# Antibody substitutions against a HicB-like antitoxin

The target is the HicB-like antitoxin of toxin-antitoxin system domain-containing protein from Rhodospirillales.

Target sequence: MNASAYPVIVRPLPPEQGVGYVAEVPDLPGCTAGGATPADASTAALDAIAAWIENARRTGEPVPPPSERLREVTQ

Starting Fv, with heavy (HC) and light (LC) chains each numbered sequentially: VH: EVQLQQSGAELVKPGASVKLSCTASGFTSDDFFLHWVKQRPEQGLEWIGRILFETGKEKYDPKFQGKATITADTSSNAAYLQLSSLTSEDTAVYFCARLSVFTTYWGQGTLVTVSS VL: DIVLTQSPASLAVSLGQRATISCRASESLPLVTIFYLHWYQQKPGQPPKLLIYRGSELDSGIPTRFSGSGSRTDFTLTINPVEADDVATYYCQQGLFLPLAFGGGTKLEIK

Backbone model:
């Protein structure tokens, strides 16, 4: 399982919440990370994805696959 | 099972350098941060820095710039903390740790004693 | 840099009573960063042991008498009821913004 295969959305924090960036992983519920720069947030997301997957396996939860185009889903 | 096993205690002289090791086992990916944390006797925890295991990319607390060097060797599943120009202020237990959003894993700690 | 200030530095509590430990951040922490707010218990000669992750989630095997709460600048660890095994030092930690920060610690004793 490669953490870099998961799409990551990085965005700035709202102004009222201070300076920094948040990274969210749409395919993994509750998987978030952050950092002072977009690059830091992206790097932290790799660690968060790995930790999310480790925790899911430890608790017996299914691991959602990384999103790809859904061109085959209806088959 | 996930484990972090650290090298044994060190007794070193002021001005020397020391290299501590931390071997990771039971992890399924190299896409994780391994952190180093210092704890002086009867004092609190101080974050030294971290390394992204797969790429070797490191970040440090500015107060440890020039004191600490963190490296990783994915072929041996080990990370290292090198401390240079040792003084009595470096006498501490040094922990390696995985500090994830969902859980943490800590090594047992390595005592470094700097004594003349 | 984010500084975490714990209070009190030491606390003596009777068995069966409530202990409350405070952790105050020097800057307001966004809700998403609370996901990296952790509480640890540490006994002499041992590494820190995770109690609470993500501000309020119990780690596996931790009794429900431990609880975490708070947001923004003010975070609390509550132990209720306090038992003899709870004699330890407790640390809060923020794990999102570098450099990572630990609180200064709160030493819990039984009176």
């Amino acid at each position: 399982m490669n953490a870099s295969a998961y799409p990551v959305i990085v965005r700035p924090l709202p102004p009222e919440q201070g300076v920094g960036y948040v990274a969210e992983v749409p395919d993994l519920p509750g998987c978030t990370a952050g950092g002072a720069t977009p690059a830091d947030a992206s790097t932290a997301a790799l660690d968060a994805i790995a930790a999310w997957i480790e925790n899911a396996r430890r608790t017996g939860e299914p691991v959602p696959p990384p999103s790809e185009r859904l061109r085959e889903v209806t088959q | 099972e996930v484990q972090l096993q650290q090298s044994g205690a060190e007794l070193v002289k002021p001005g020397a350098s020391v290299k501590l090791s931390c071997t990771a086992s039971g992890f399924t990916s190299d896409d994780f941060f391994l952190h180093w944390v210092k704890q002086r006797p009867e004092q609190g925890l101080e974050w030294i820095g971290r390394i992204l295991f797969e790429t070797g990319k490191e970040k440090y607390d500015p107060k440890f710039q020039g004191k600490a060097t963190i490296t990783a060797d994915t072929s041996s599943n080990a990370a290292y903390l090198q401390l240079s120009s040792l003084t009595s202020e470096d006498t501490a237990v040094y922990f390696c740790a995985r500090l994830s959003v969902f859980t943490t894993y800590w090594g047992q700690g390595t005592l470094v004693t700097v004594s003349s | 840099d984010i500084v975490l200030t714990q209070s009190p530095a030491s606390l003596a509590v009777s068995l069966g009573q409530r202990a409350t430990i405070s952790c105050r951040a020097s800057e307001s922490l966004p809700l998403v960063t609370i996901f990296y707010l952790h509480w640890y218990q540490q006994k002499p000669g041992q590494p820190p042991k995770l109690l609470i992750y993500r501000g309020s989630e119990l780690d596996s095997g931790i009794p429900t008498r431990f609880s975490g709460s708070g947001s923004r600048t003010d975070f609390t660890l509550t132990i209720n009821p306090v038992e003899a095994d709870d004699v330890a030092t407790y640390y809060c930690q923020q794990g999102l913004f570098l450099p990572l920060a630990f609180g200064g610690g709160t030493k819990l004793e039984i009176k």

Every structure and binding outcome here is computed rather than measured.

## LC R54Y

LC R54, in CDR-L2, grazes target G30. The tyrosine substitution is predicted to be tolerated, and the starting design remains the running best. LC Y54 finds no stable partner, so the arginine's marginal contact probably contributes little.

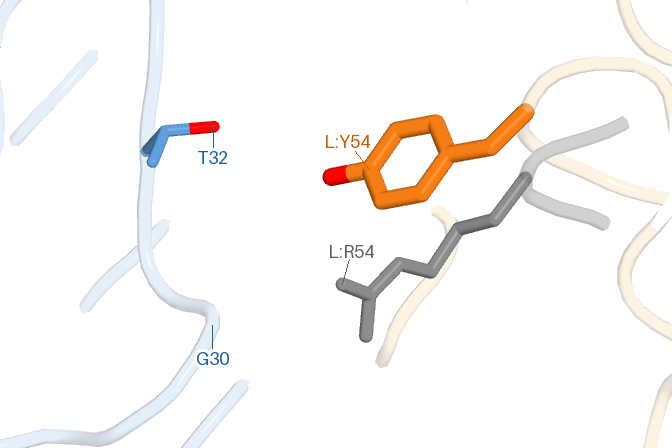
LC R54Y near target G30 and T32, with the old side chain gray, the new one orange and target residues blue. The close-ups each come from a single predicted structure, whose polar contacts are dashed; only those that persist from model to model count as bonds in the text.

## HC D31T + HC F32N

In CDR-H1, HC D31 rests against target A3 and hydrogen-bonds to its backbone, while HC F32 brushes target D47. This candidate is predicted to bind more weakly and is dropped. It cannot be placed reliably on the target. Losing the hydrogen bond or an aromatic ring that supports the loop could be responsible.

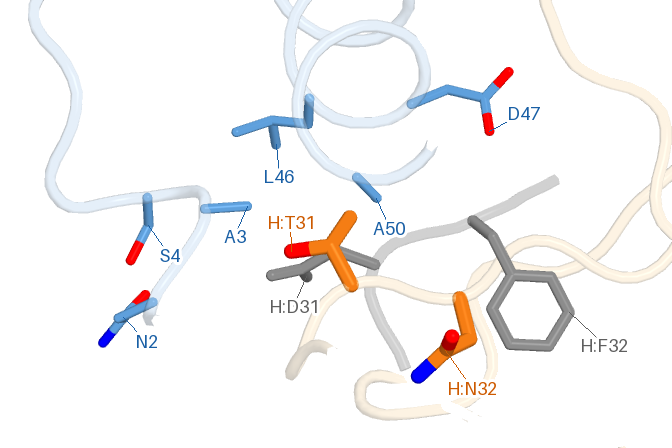
HC D31T + HC F32N beside target A3, D47 and neighboring residues.

## HC L99H

HC L99, near the base of CDR-H3, has only glancing contact with target D47. With histidine here, the antibody is far less likely to bind, by the model, so leucine stays. No dependable binding geometry emerges. So small a contact hardly explains the loss; perhaps leucine helps shape the loop.

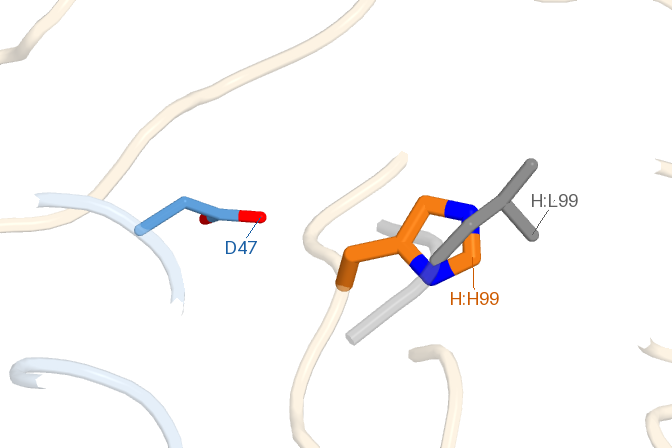
HC L99H with target D47.

## HC F27Y + HC F102N

HC F27 in CDR-H1 skims target E54, and HC F102 in CDR-H3 lies against target A51 and W52. The pair is predicted to be severely damaging and is discarded. The complex has no trustworthy arrangement. Asparagine is a poor replacement for a ring on that nonpolar patch, although the added tyrosine hydroxyl may share the blame.

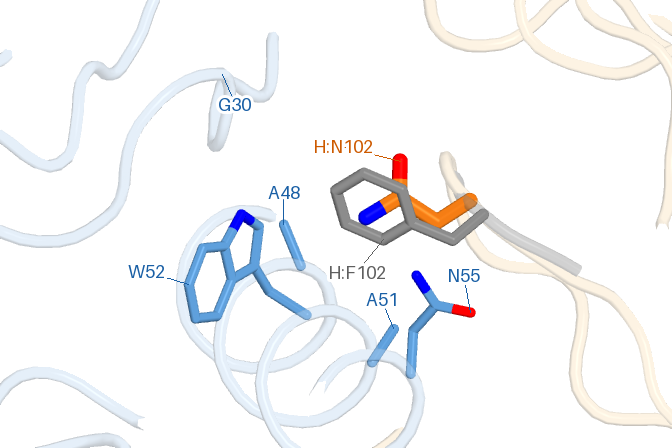
HC F102N among target G30, A48, A51, W52 and N55.

## LC L31D

LC L31, in CDR-L1, just reaches target Q17. Aspartate is predicted to improve binding, and this candidate becomes the running best. LC D31 sits more fully against Q17. A small polar side chain plausibly suits the glutamine amide and nearby solvent better than leucine does.

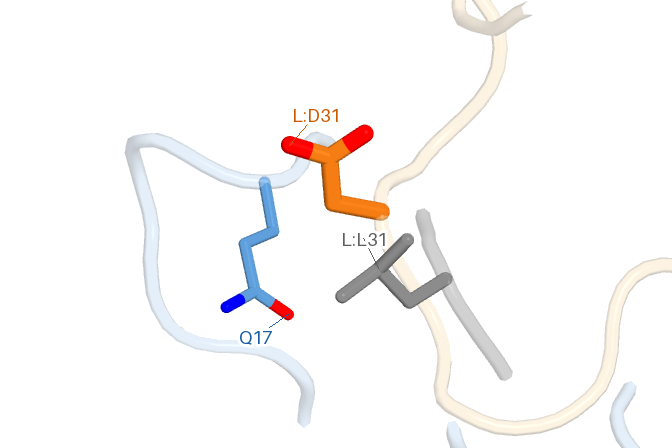
LC L31D beside target Q17.

## HC T28I + LC I34P

HC T28 in CDR-H1 leans on target E54 and R57, whereas LC I34 in CDR-L1 has no persistent target contact. The candidate is superior by the score, and both substitutions are carried forward.

HC I28 now lies against target I53 and E54, and LC P34 lightly touches target T32. Nearby, LC D31 gains hydrogen bonds to target Q17, and LC V32 trades target L13 for P14. Isoleucine may offer the helix a better nonpolar partner while proline stiffens CDR-L1, but their contributions cannot be separated.

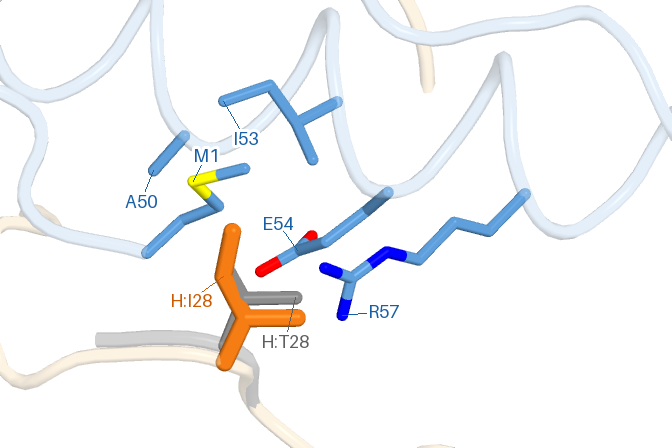
HC T28I with target M1, A50, I53, E54 and R57.

## LC R54A + LC D59L

Both positions belong to CDR-L2: LC R54 grazes target G30, and LC D59 forms a salt bridge with target R58. Together the substitutions are predicted to impair binding, and neither is kept.

Neither new residue holds a contact, and CDR-L1 loses packing on target P14, Q17 and V22. Since LC position 54 accepted tyrosine earlier, the broken salt bridge is the stronger suspect, though alanine is untested alone.

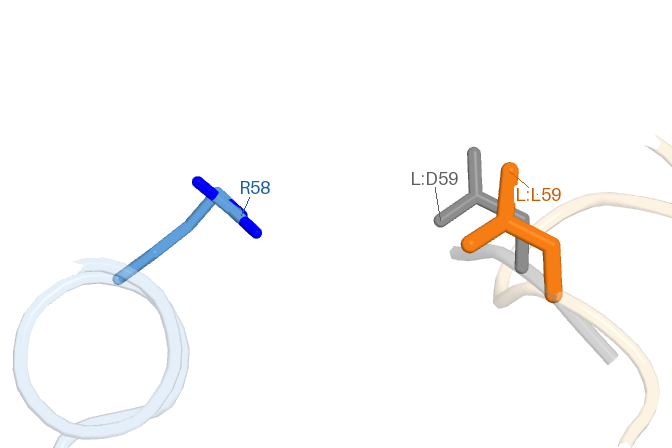
LC D59L near target R58.

## LC V32I

LC V32 nestles against target P14 and Q17. Predicted binding is essentially unchanged with isoleucine, so the running best stands. The extra carbon brings target L13 into reach, but a hydrogen bond from LC R72 to target Q17 disappears. The gain and loss may cancel.

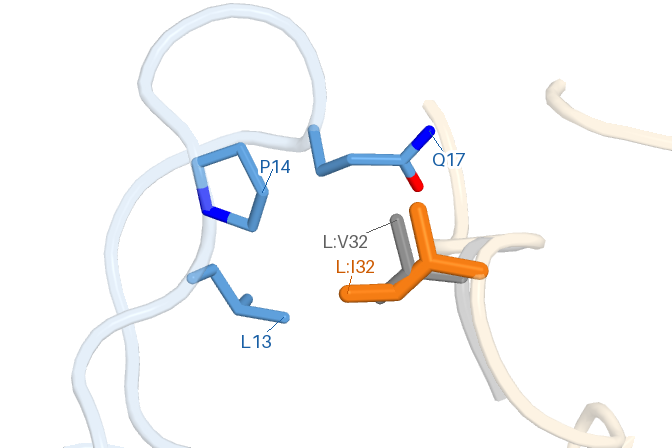
LC V32I against target L13, P14 and Q17.

## HC F32N + LC V32W

HC F32 sits at the fringe of target D47, and LC V32 meets target P14 and Q17. This candidate is far inferior by the score and is set aside. Its position on the target is unresolved. Tryptophan may be too bulky for the site, but HC F32N also appears in an earlier unresolved complex and could be at fault.

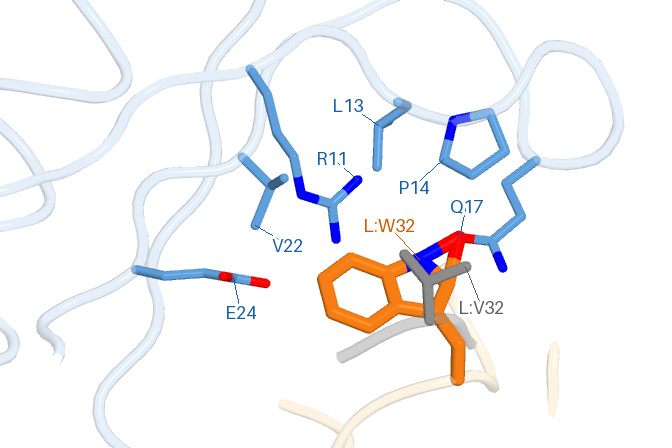
LC V32W with target L13, P14, Q17 and surrounding residues.

## HC S100Y + LC L96V

HC S100 in CDR-H3 brushes target D47 and A51, while LC L96 in CDR-L3 covers target G34. The model makes this candidate much less likely to bind, and both original residues stay. No convincing complex forms. Tyrosine could crowd the helix, or the shorter valine could leave a gap over the glycine.

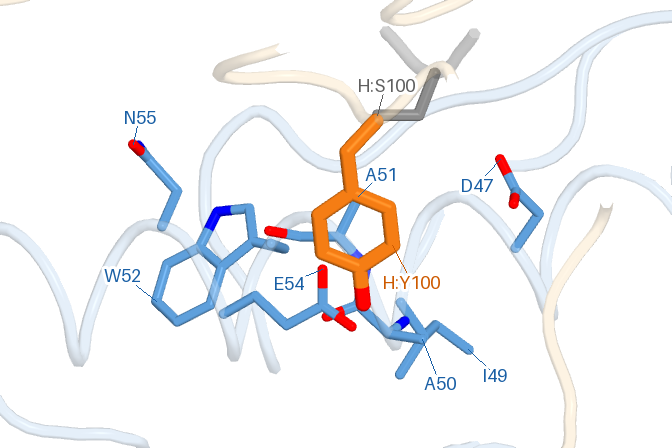
HC S100Y, overlaid on the earlier design's pose, beside the target helix from D47 to N55.

## HC F102S

In the running best, HC F102 contacts target C31, A51 and W52. The serine candidate is predicted to bind more weakly and is not retained.

HC S102 makes no lasting contact. HC S100 gains a hydrogen bond to target D47, while LC R72 loses its bond to target Q17. This single substitution suggests that the patch needs a large nonpolar partner, consistent with the earlier candidate carrying asparagine here.

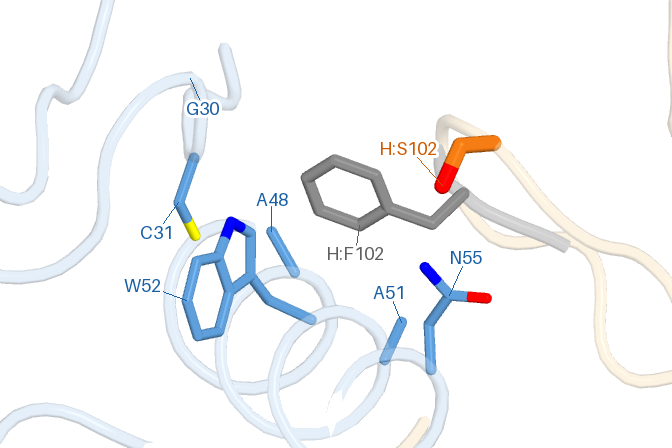
HC F102S near target C31, A51, W52 and their neighbors.

## LC V32R

LC V32 bears on target P14 and Q17. Arginine is predicted to be damaging, so valine remains.

LC R32 touches only Q17, and both LC R72 and the LC D31 backbone lose hydrogen bonds to that residue. A long, charged side chain probably fits this partly nonpolar loop less well than the compact valine or isoleucine.

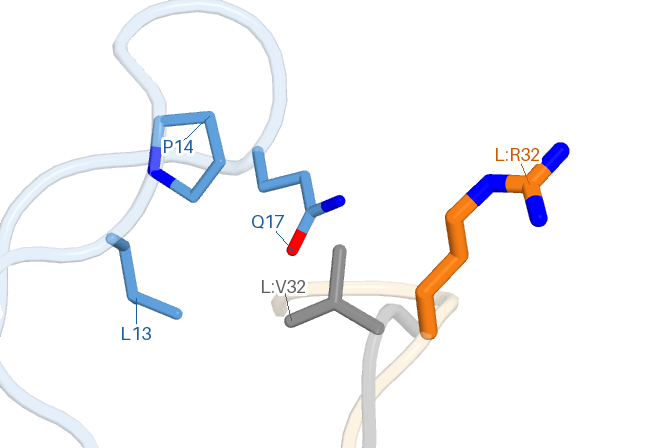
LC V32R beside target L13, P14 and Q17.

## HC V101Q + LC V32I

HC V101 in CDR-H3 makes faint contact with target T32 and A48, and LC V32 rests on target P14 and Q17. The combination is predicted to be advantageous and becomes the running best.

HC Q101 hydrogen-bonds to the backbone of target T32. LC I32 spans target L13, P14 and Q17 and adds a backbone hydrogen bond to Q17. Elsewhere, HC I28 shifts from target I53 and E54 to R57, HC S29 meets target A50, and HC R98 loses a hydrogen bond to the target D47 backbone.

Because LC V32I alone makes little difference, the glutamine probably supplies the gain, its amide reaching a strand backbone that valine's side chain cannot hydrogen-bond to. The two substitutions may also cooperate.

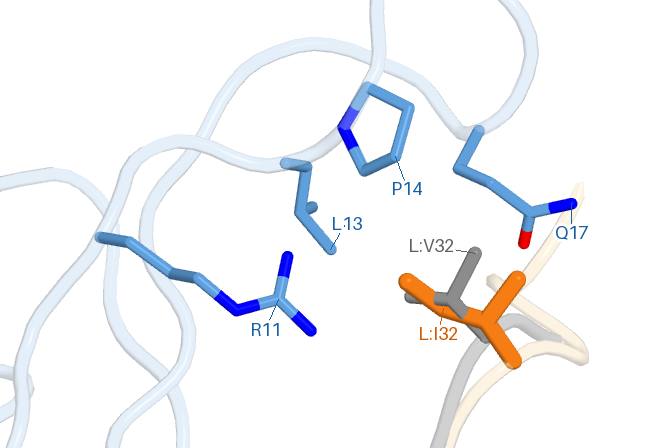
LC V32I with target R11, L13, P14 and Q17.

## HC E54A

HC E54, in CDR-H2, has no consistent target partner. Alanine is predicted to be tolerated without real benefit, and the running best is unchanged.

HC A54 also stays clear of the target, which likely explains the indifference. In CDR-H1, HC I28 regains target I53 and E54, HC D31 settles on target A3, and HC S29 leaves target A50.

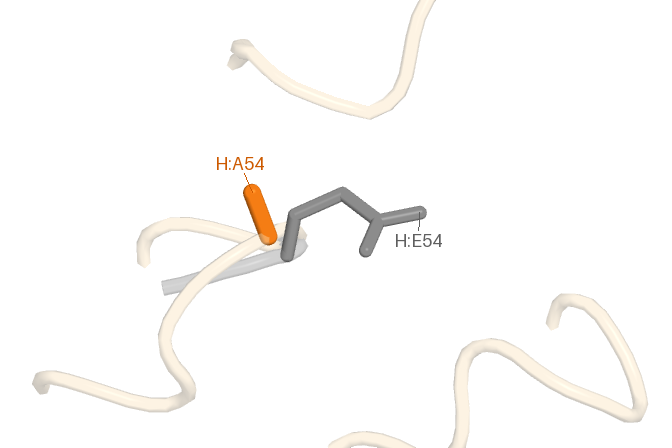
HC E54A, with no target residue close enough to draw.

## LC L37F

LC L37, at the end of CDR-L1, makes no regular contact with the target. The candidate comes out about level by the score and is not adopted.

The new ring does not engage the target either. LC D31 and LC Y36 gain packing on target Q17 and A33, respectively, while LC I32 and LC P34 lose it on target L13 and T32. The loop apparently adjusts with no net benefit.

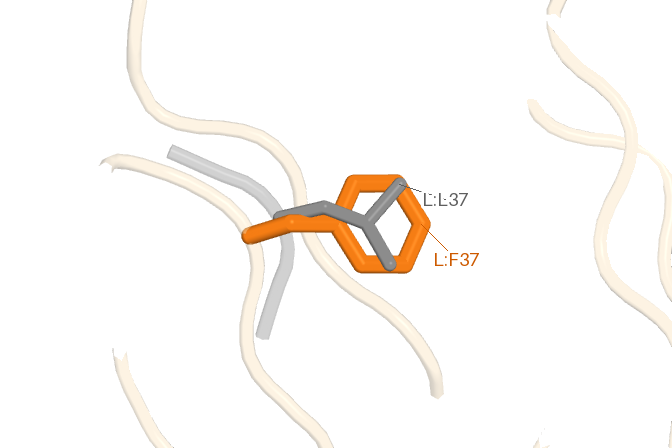
LC L37F, with no target residue near enough to show.

## HC F33H

HC F33 in CDR-H1 lies across target T43, A44 and D47, with a backbone hydrogen bond to D47. Histidine is predicted to impair binding severely, so phenylalanine stays.

HC H33 keeps its hydrogen bond and packing at D47 but loses T43 and A44, and neighboring CDR-H1 contacts shuffle. The smaller, more polar ring probably fails to cover the methyl groups on this helix face.

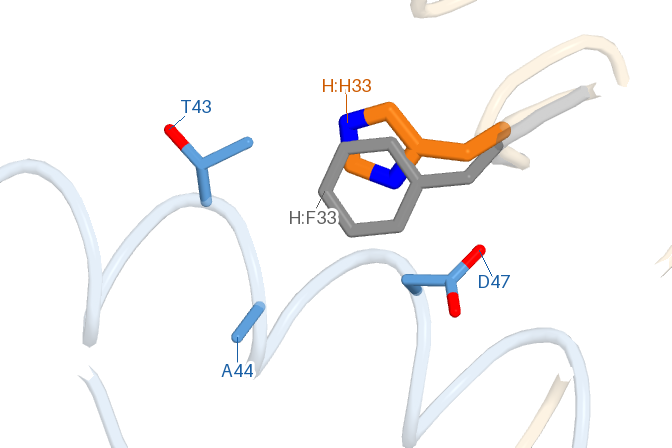
HC F33H against target T43, A44 and D47.

## The final design

The overall best carries HC T28I + HC V101Q + LC L31D + LC V32I + LC I34P. It is predicted to bind much more tightly than the starting design, with moderate confidence in the modelled interface.

Final sequence: VH: EVQLQQSGAELVKPGASVKLSCTASGFISDDFFLHWVKQRPEQGLEWIGRILFETGKEKYDPKFQGKATITADTSSNAAYLQLSSLTSEDTAVYFCARLSQFTTYWGQGTLVTVSS VL: DIVLTQSPASLAVSLGQRATISCRASESLPDITPFYLHWYQQKPGQPPKLLIYRGSELDSGIPTRFSGSGSRTDFTLTINPVEADDVATYYCQQGLFLPLAFGGGTKLEIK

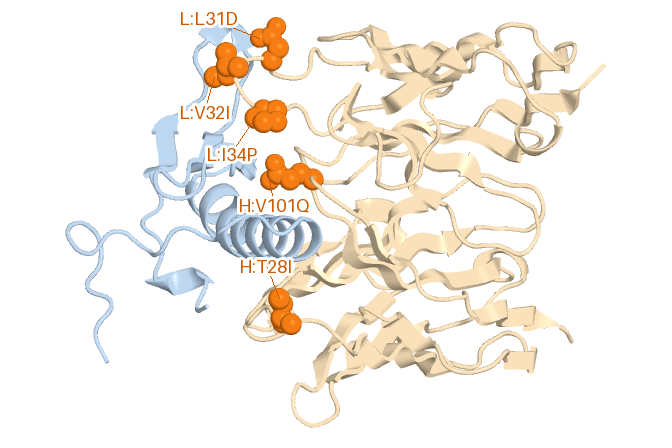
The whole final complex, with the target pale blue, the binder pale orange and side chains that differ from the start as orange spheres.

## What this target wants from a binder

Along the target's helical surface, the predictions favor large nonpolar rings: HC F33 over T43, A44 and D47, and HC F102 over A51, W52 and N55. Charged partners accompany them, with HC K59 pairing with target D40 and HC R98 with target D47 and E54, though neither is varied here. An acid at LC 59, within reach of target R58, also seems worth keeping.

At the target's strands, the models favor a hydrogen-bonding side chain at HC 101 for the T32 backbone, and they place LC L96 and LC F97 over G34 and G35. At the target loop from L13 to Q17, they favor aspartate at LC 31 beside valine or isoleucine at LC 32. HC I28 and LC P34 are supported only as a pair.

The predictions argue against small or polar replacements for HC F33 and HC F102, arginine at LC 32, and histidine at HC 99, despite that position's slight contact. HC F32N, HC S100Y, LC V32W and LC L96V deserve caution, although each is seen only in combination.